User: The target is a helicase-associated domain-containing protein from Actinomycetes, possibly just one domain of it.

Target sequence: MGDPRGPLHDGGAVRVRRHAGPARPRLPPPRVLKVLPNLDIVATGTLSPGDQLLLSGYAEHTADRVWTLSAASLLAAIDGGHHLEDLTTFLAARTDHELPGTLRTVIDDVTRRATQLTDHGHARVIECTDAALAALITRDRALRTLCRPIGDRHLAVPVEHEPKFRRALHKLGYALPRPNTP

Starting minibinder sequence: DRRVRRLFRRVARRYRRLLRRMGGLFSREELRRYARGFRNYAQEAIRRRDEAGLREILSVIEEAADAPESEQPIFMRALGPYFNRFYRELEERR

Structure prediction before any mutation:
């Protein structure tokens, strides 16, 4: 019935227009790409420099007229700041066939893998004498926003939160001695 | 040298025009990131006297400006990563 993604709050059903400018007519791109189930993208006609730049951001140029998508190239694209929905939109506009199911499968796999890890940066690791103390700290309204539990009796405090953490810890009745370092 | 500087100024003018036209589509942080990426790219292109590279990117920017409205943001989001990595990849190959 509707869009497979479900209805969205489009928020701006009212005319939010990107103005294309009056300078030149905008032509649809020629449909010169074939996307094969093995995730080779084959150019059947001339690709503009912009199309080549965009393909190379997502895929490896493996032969004169062939770019190959892989989980590795898509992960690298995400790391570089590319959006995978941009690739899908780009390919759909330049193909005269439905995009293969293997493309959706690899995009879904890469998206899941790209969201399974979070780099929290530098943190101070604090060991509590027992799990009860760790629980007390992580349940405190002020402290719980300043640290994260790791394991049963350890905490990670992001280095940018350390001054606030020490102050809030002191208000709770505890202190964190500084380590002796050379 | 003089041709490279003239070409750079044309590239910069076209890119800034495209960014202004699309300014409402991106956050202020995104626009700052794109501007920073372009500045870094341009400094290196001038240092290397990379006239061919500047011509290539000029054609991409003009192509993006002529693209259908639905695709213009796609090209803009691709140019940023390109500006950040192009010369880095060349150095790694040496």
């Amino acid at each position: 019935m509707g869009d497979p993604r479900g209805p969205l709050h489009d928020g701006g059903a009212v005319r939010v227009r990107r103005h294309a400018g009056p300078a030149r007519p905008r032509l649809p791109p020629p449909r010169v790409l074939k996307v094969l189930p093995n995730l080779d993208i084959v150019a059947t006609g001339t690709l503009s420099p912009g199309d080549q730049l965009l393909l190379s951001g997502y895929a490896e140029h493996t032969a004169d007229r062939v770019w190959t998508l892989s989980a590795a190239s898509l992960l690298a694209a995400i790391d570089g700041g590319h959006h995978l929905e941009d690739l899908t939109t780009f390919l759909a506009a330049r193909t005269d066939h439905e995009l293969p199911g293997t493309l959706r499968t690899v995009i879904d796999d890469v998206t899941r893998r790209a969201t399974q890890l979070t780099d929290h940066g530098h943190a101070r690791v604090i060991e509590c004498t027992d799990a009860a103390l760790a629980a007390l700290i992580t349940r405190d309204r002020a402290l719980r926003t300043l640290c994260r539990p790791i394991g049963d009796r350890h905490l990670a405090v992001p280095v940018e939160h350390e001054p606030k953490f020490r102050r809030a810890l002191h208000k709770l009745g505890y202190a964190l001695p500084r380590p002796n370092t050379p | 040298d003089r041709r490279v500087r003239r070409l750079f100024r044309r590239v910069a003018r076209r890119y800034r025009r495209l960014l202004r036209r699309m300014g409402g589509l991106f956050s202020r942080e995104e626009l700052r990131r794109y501007a920073r990426g372009f500045r870094n790219y341009a400094q290196e292109a001038i240092r290397r006297r990379d006239e061919a590279g500047l011509r290539e990117i000029l054609s991409v920017i003009e192509e993006a400006a002529d693209a259908p409205e639905s695709e213009q943001p796609i090209f803009m989001r691709a140019l940023g990563p390109y500006f950040n990595r192009f010369y880095r990849e060349l150095e790694e190959r040496r």

All structures and binding outcomes here come from computation, and none from measurement.

What happens with leucine in place of the binder's Arg21 and phenylalanine in place of its Val60?

Model: This variant is predicted to be damaging. Leu21, in helix 1, removes a like charge near target Arg26. But where Val60, in helix 3, rests against target Pro49, Gly50 and Leu53, phenylalanine loses Pro49. The binder shifts, and its Phe75 leaves target Gly50. The ring may be too bulky, though the mutations cannot be judged separately. The starting sequence remains the working design.

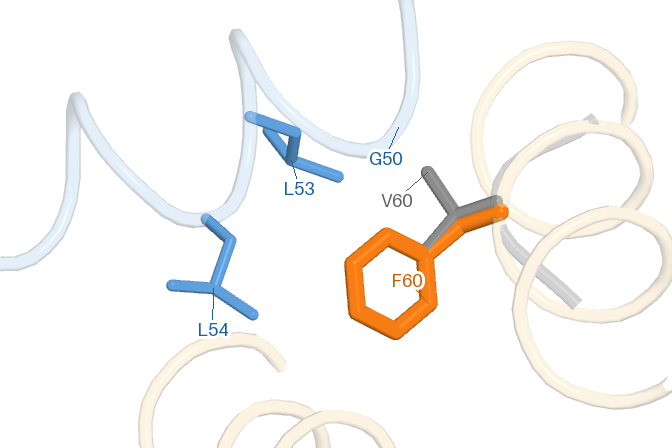
Phenylalanine in place of Val60 near target Gly50, Leu53 and Leu54, with the old side chain gray, the new one orange and target residues blue. In every panel, a dashed line is a polar contact in that particular model; the text goes by what most predictions agree on, which may be fewer bonds.

User: What about lysine in place of Glu63 and isoleucine in place of Glu69?

Model: The pair is predicted to be severely damaging, leaving no reliable binding position. Binder Glu63, in helix 3, hydrogen bonds to target Ser48 and the Gly50 backbone, while loop residue Glu69 only grazes target Arg26. Lysine might seem to suit nearby target Asp51, but its side chain cannot accept hydrogen bonds, which may matter more.

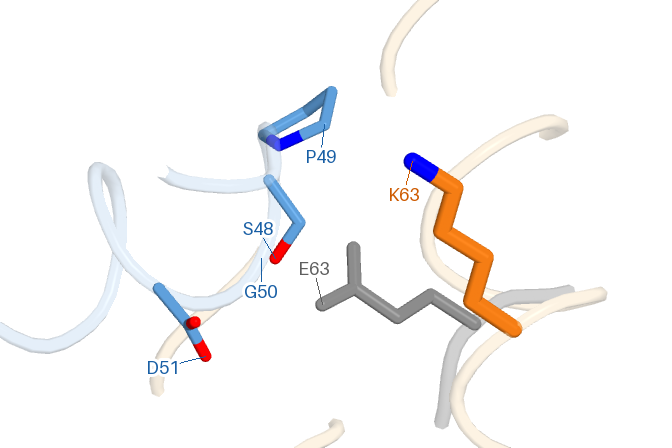
Lysine in place of Glu63, by target Ser48, Gly50 and Asp51.

User: And tryptophan in place of Ser70, with leucine in place of Arg77?

Model: These are predicted to be very damaging, and the binder's placement becomes uncertain. Its loop residue Ser70 has no lasting target contact. Its Arg77, in helix 4, lies against target His83, hydrogen bonds to it and forms a salt bridge with target Asp86. Leucine can make neither polar interaction, a plausible cause.

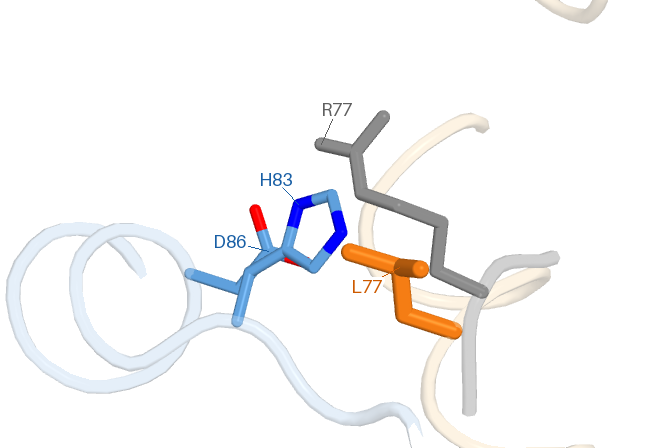
Leucine in place of Arg77, by target His83 and Asp86.

User: How does aspartate in place of Ala65 fare with glutamate in place of Ile74?

Model: Together they are predicted to be highly damaging, with no dependable complex. Binder Ala65, in helix 3, bonds to target Arg26 through its backbone. Binder Ile74, in helix 4, nestles against target Leu54, Asp86 and Thr89, so glutamate probably puts an unwelcome charge between a leucine and another acid.

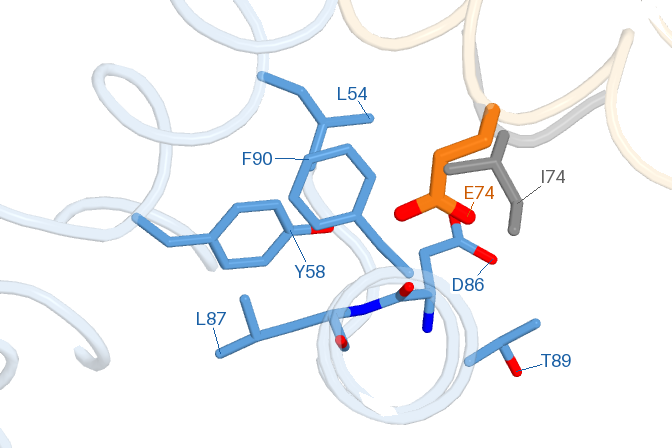
Glutamate in place of Ile74, among target Leu54, Asp86 and Thr89.

User: What of alanine in place of Leu25 and phenylalanine in place of Arg77?

Model: This is predicted to be strongly damaging, and no convincing arrangement emerges. Binder Leu25, in helix 1, has no persistent target contact. Phe77 could in principle stack on target His83, but cannot pair with target Asp86, which may be the greater loss.

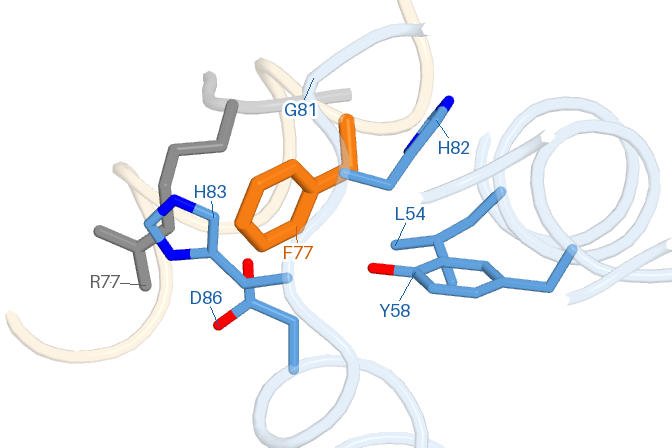
Phenylalanine in place of Arg77, near target His83 and Asp86.

User: Suppose there is valine in place of Glu71 and valine in place of Tyr82?

Model: That is predicted to be very damaging, with the binding position unresolved. Both sites are in binder helix 4, where Glu71 forms a salt bridge with target Arg94 and Tyr82 leans on target Leu53. Valine lacks the charge of one and the reach of the other, and it favors helices less. Any of these could contribute.

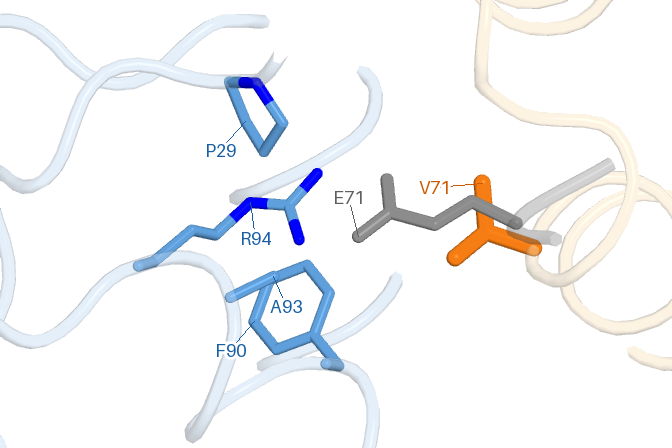
Valine in place of Glu71, near target Ala93 and Arg94.

User: What do asparagine in place of Val60 and serine in place of Glu69 do?

Model: They are predicted to be heavily damaging. The binder moves, and its Asn60 keeps target Leu53 but loses Pro49 and Gly50. Ser69 brushes target Arg26 much as glutamate does. A polar amide likely suits this nonpolar patch poorly.

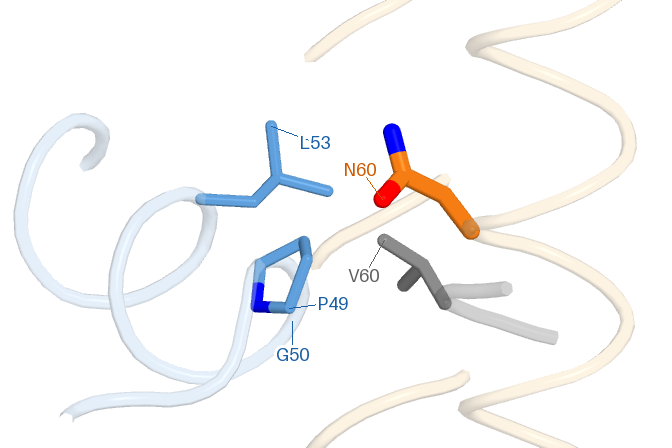
Asparagine in place of Val60, by target Pro49, Gly50 and Leu53.

User: And threonine in place of Val60, with tyrosine in place of Arg85?

Model: The combination is predicted to be severely damaging, with no trustworthy placement. Threonine has valine's shape but brings a hydroxyl to the nonpolar patch around target Leu53. Binder Arg85, in helix 4, only skims target Ser56 and Gly57, yet its replacement could share the blame.

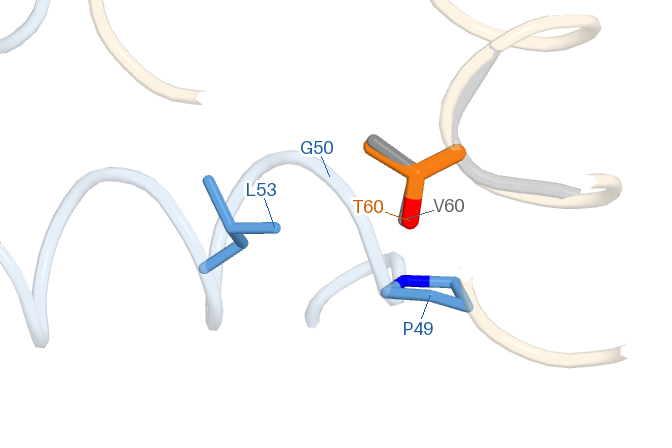
Threonine in place of Val60, facing target Pro49, Gly50 and Leu53.

User: How about alanine in place of Val60 and glutamate in place of Gln72?

Model: This variant is predicted to be highly damaging, and the complex is poorly defined. Alanine may be too small to span target Pro49, Gly50 and Leu53. Binder Gln72, in helix 4, hardly reaches target Arg26, and any attraction from the new acid does not compensate.

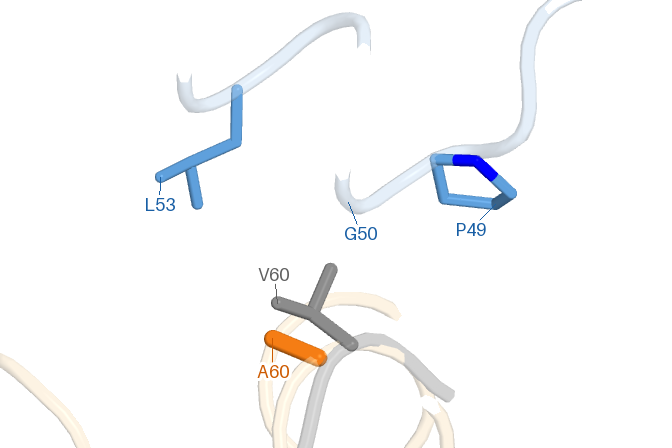
Alanine in place of Val60, opposite target Pro49, Gly50 and Leu53.

User: What follows from isoleucine in place of Glu63 and glutamate in place of Arg85?

Model: The change is predicted to be very damaging, leaving the binder without a clear seat. Isoleucine cannot supply Glu63's hydrogen bonds to target Ser48 and Gly50. The charge reversal at binder position 85, on the fringe of the interface, may also matter.

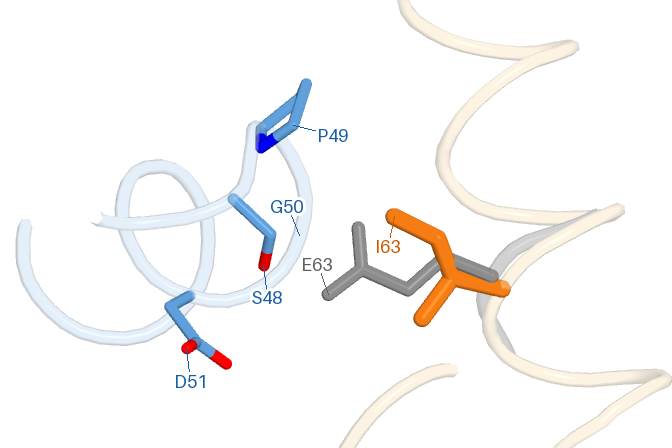
Isoleucine in place of Glu63, near target Ser48, Gly50 and Asp51.

User: And methionine in place of Ala65, with glutamate in place of Arg77?

Model: These are predicted to be strongly damaging, with no credible bound arrangement. Methionine retains the backbone through which Ala65 bonds to target Arg26. Glu77 is the likelier culprit, since it would turn the salt bridge with target Asp86 into a repulsion.

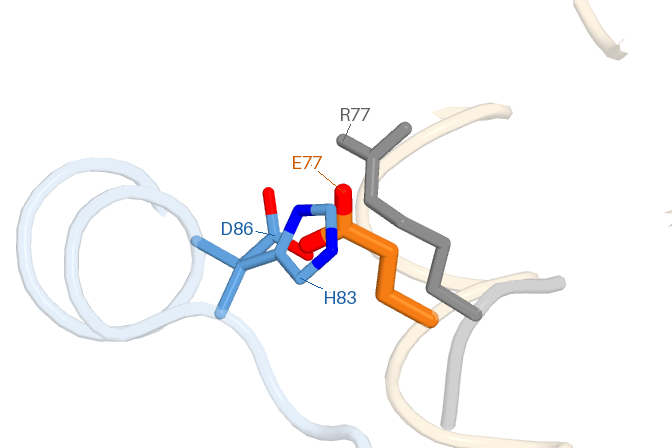
Glutamate in place of Arg77, beside target His83 and Asp86.

User: What about aspartate in place of Leu25 and glutamine in place of Ser70?

Model: This pair is predicted to be advantageous, and the variant becomes the working design. The binder shifts, but neither position touches the target consistently before or after, so the contacts do not explain the gain.

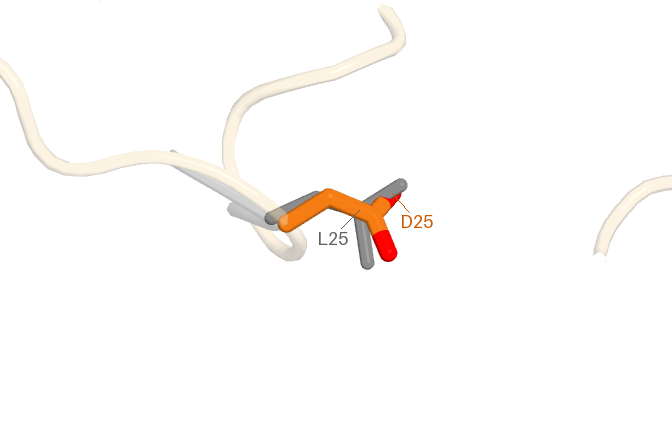
Aspartate in place of Leu25, with no target residue close enough to be drawn.

User: On that design, what do aspartate in place of Glu63 and histidine in place of Arg77 do?

Model: They are predicted to be severely damaging. Binder Asp63 keeps the hydrogen bonds to target Ser48 and Gly50 and no longer crowds Asp51. His77 still touches target His83 but loses the hydrogen bond to it, and the salt bridge with target Asp86 becomes a hydrogen bond. The binder also moves. Arginine's charge and length, or glutamate's reach, may be needed.

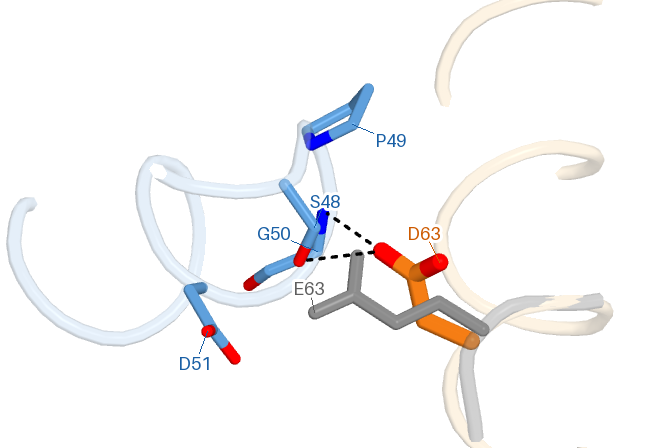
Aspartate in place of Glu63, by target Ser48, Gly50 and Asp51.

User: And glycine in place of Pro68, with arginine in place of Leu79?

Model: That is predicted to be highly damaging, and the binding position is uncertain. Binder Pro68, in a loop, lightly touches target Arg26 through Pro29, and Leu79, in helix 4, just reaches target Leu53. Such faint contacts explain little, though glycine could loosen the loop and arginine could disturb nonpolar packing.

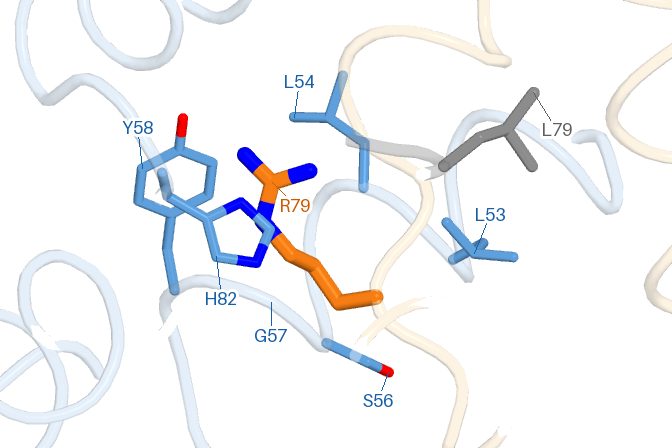
Arginine in place of Leu79, near target Leu53, Leu54 and Tyr58.

User: How do alanine in place of Ser59 and tryptophan in place of Glu63 fare?

Model: They are predicted to be heavily damaging. Binder Ala59, in helix 3, loses serine's faint touch on target Pro49. Trp63 hydrogen bonds to target Ser48 and lies against it and Pro49, but gives up target Gly50, as does binder Val60. Close approach to that glycine seems more valuable than added bulk.

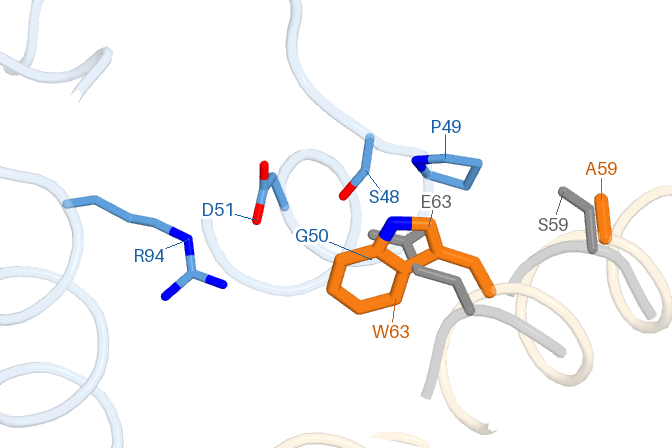
Tryptophan in place of Glu63 and alanine in place of Ser59, near target Ser48, Pro49 and Gly50.

User: What of leucine in place of Glu63 and threonine in place of Ala78?

Model: The variant is predicted to be very damaging, with no reliable placement. Leucine cannot hydrogen bond to target Ser48 or Gly50. Binder Ala78, in helix 4, sits against target Leu54, where threonine may be too large or too polar.

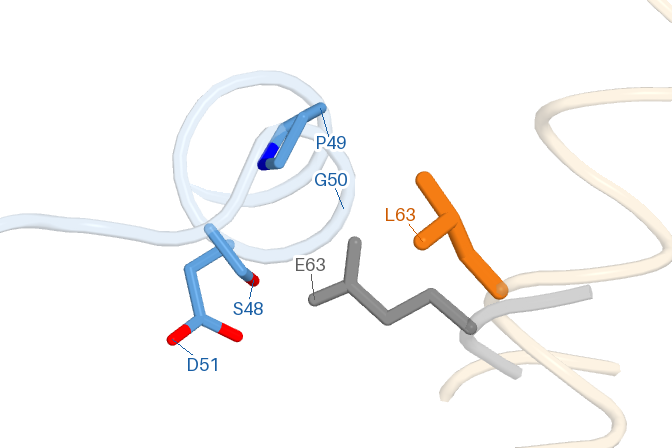
Leucine in place of Glu63, facing target Ser48, Gly50 and Asp51.

User: And lysine in place of Arg21, with lysine in place of Arg88?

Model: Although conservative, these mutations are predicted to be damaging. Binder Lys21 still holds a positive charge near target Arg26. Lys88, in helix 5, gains a salt bridge with target Asp79 where arginine has no stable contact. The binder shifts, and the contacts do not account for the loss.

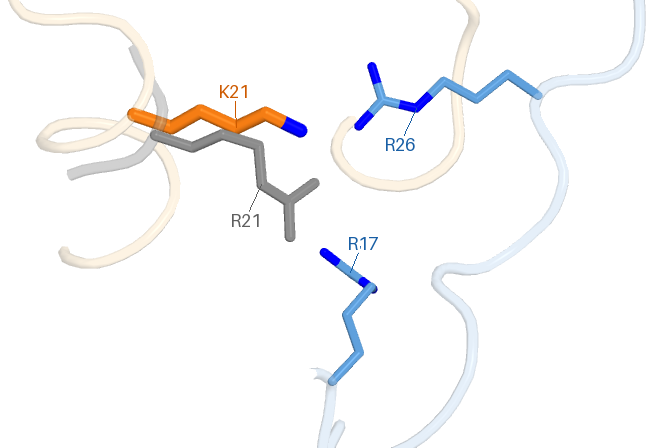
Lysine in place of Arg21, near target Arg17 and Arg26.

User: What happens with leucine in place of Ala65 and serine in place of Pro68?

Model: This is predicted to be advantageous, and both mutations join the working design. Binder Leu65 loses the backbone hydrogen bond to target Arg26, and both it and Ser68 merely brush that residue. Elsewhere, binder Ser59 now settles against target Pro49. Helix 3 may seat better, but neither mutation can be credited alone.

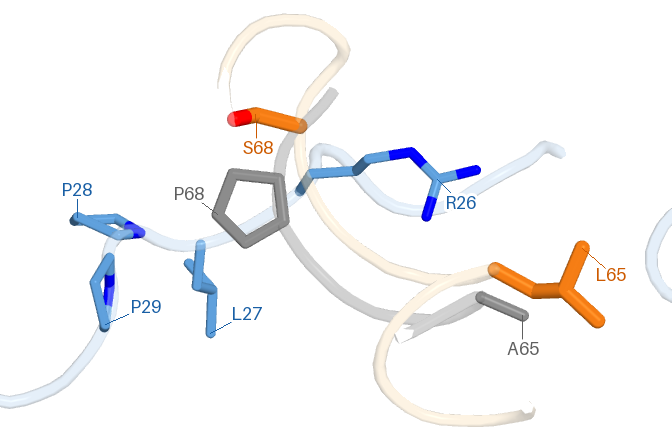
Leucine in place of Ala65 and serine in place of Pro68, beside target Arg26 through Pro29.

User: Which design is best overall, and what does this target want?

Model: The best predicted design carries Asp25, Leu65, Ser68 and Gln70: DRRVRRLFRRVARRYRRLLRRMGGDFSREELRRYARGFRNYAQEAIRRRDEAGLREILSVIEEALDASEQEQPIFMRALGPYFNRFYRELEERR

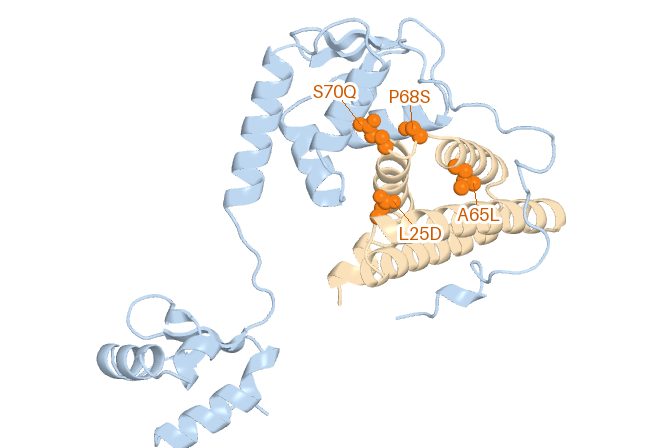
The final complex, with the target pale blue, the binder pale orange and side chains that differ from the start as orange spheres.

Its interface is modelled with confidence, and binder helices 3 and 4 carry it. Because the mutations come in pairs, individual preferences are inferences.

In helix 3, the predictions favor a compact nonpolar Val60 against target Pro49, Gly50 and Leu53, with Ser59 also on Pro49. They favor Glu63 for hydrogen bonding to target Ser48 and Gly50, despite nearby Asp51.

In helix 4, they favor keeping nonpolar Ile74, Phe75 and Ala78 around target Leu54, Tyr82 on target Leu53, and Pro81 against target Gly80 through His82. Charged partners flank this patch: binder Glu71 for target Arg94, and binder Arg77 for target His83 and Asp86.

The gains come from changes outside this core, in a design where binder Gln70 rests on target Thr89 and the backbone of binder Asp66 bonds to target Arg26. The predictions argue against polar, smaller or much larger side chains at binder position 60, against replacing Glu63 or Arg77, and against an acid at binder position 74.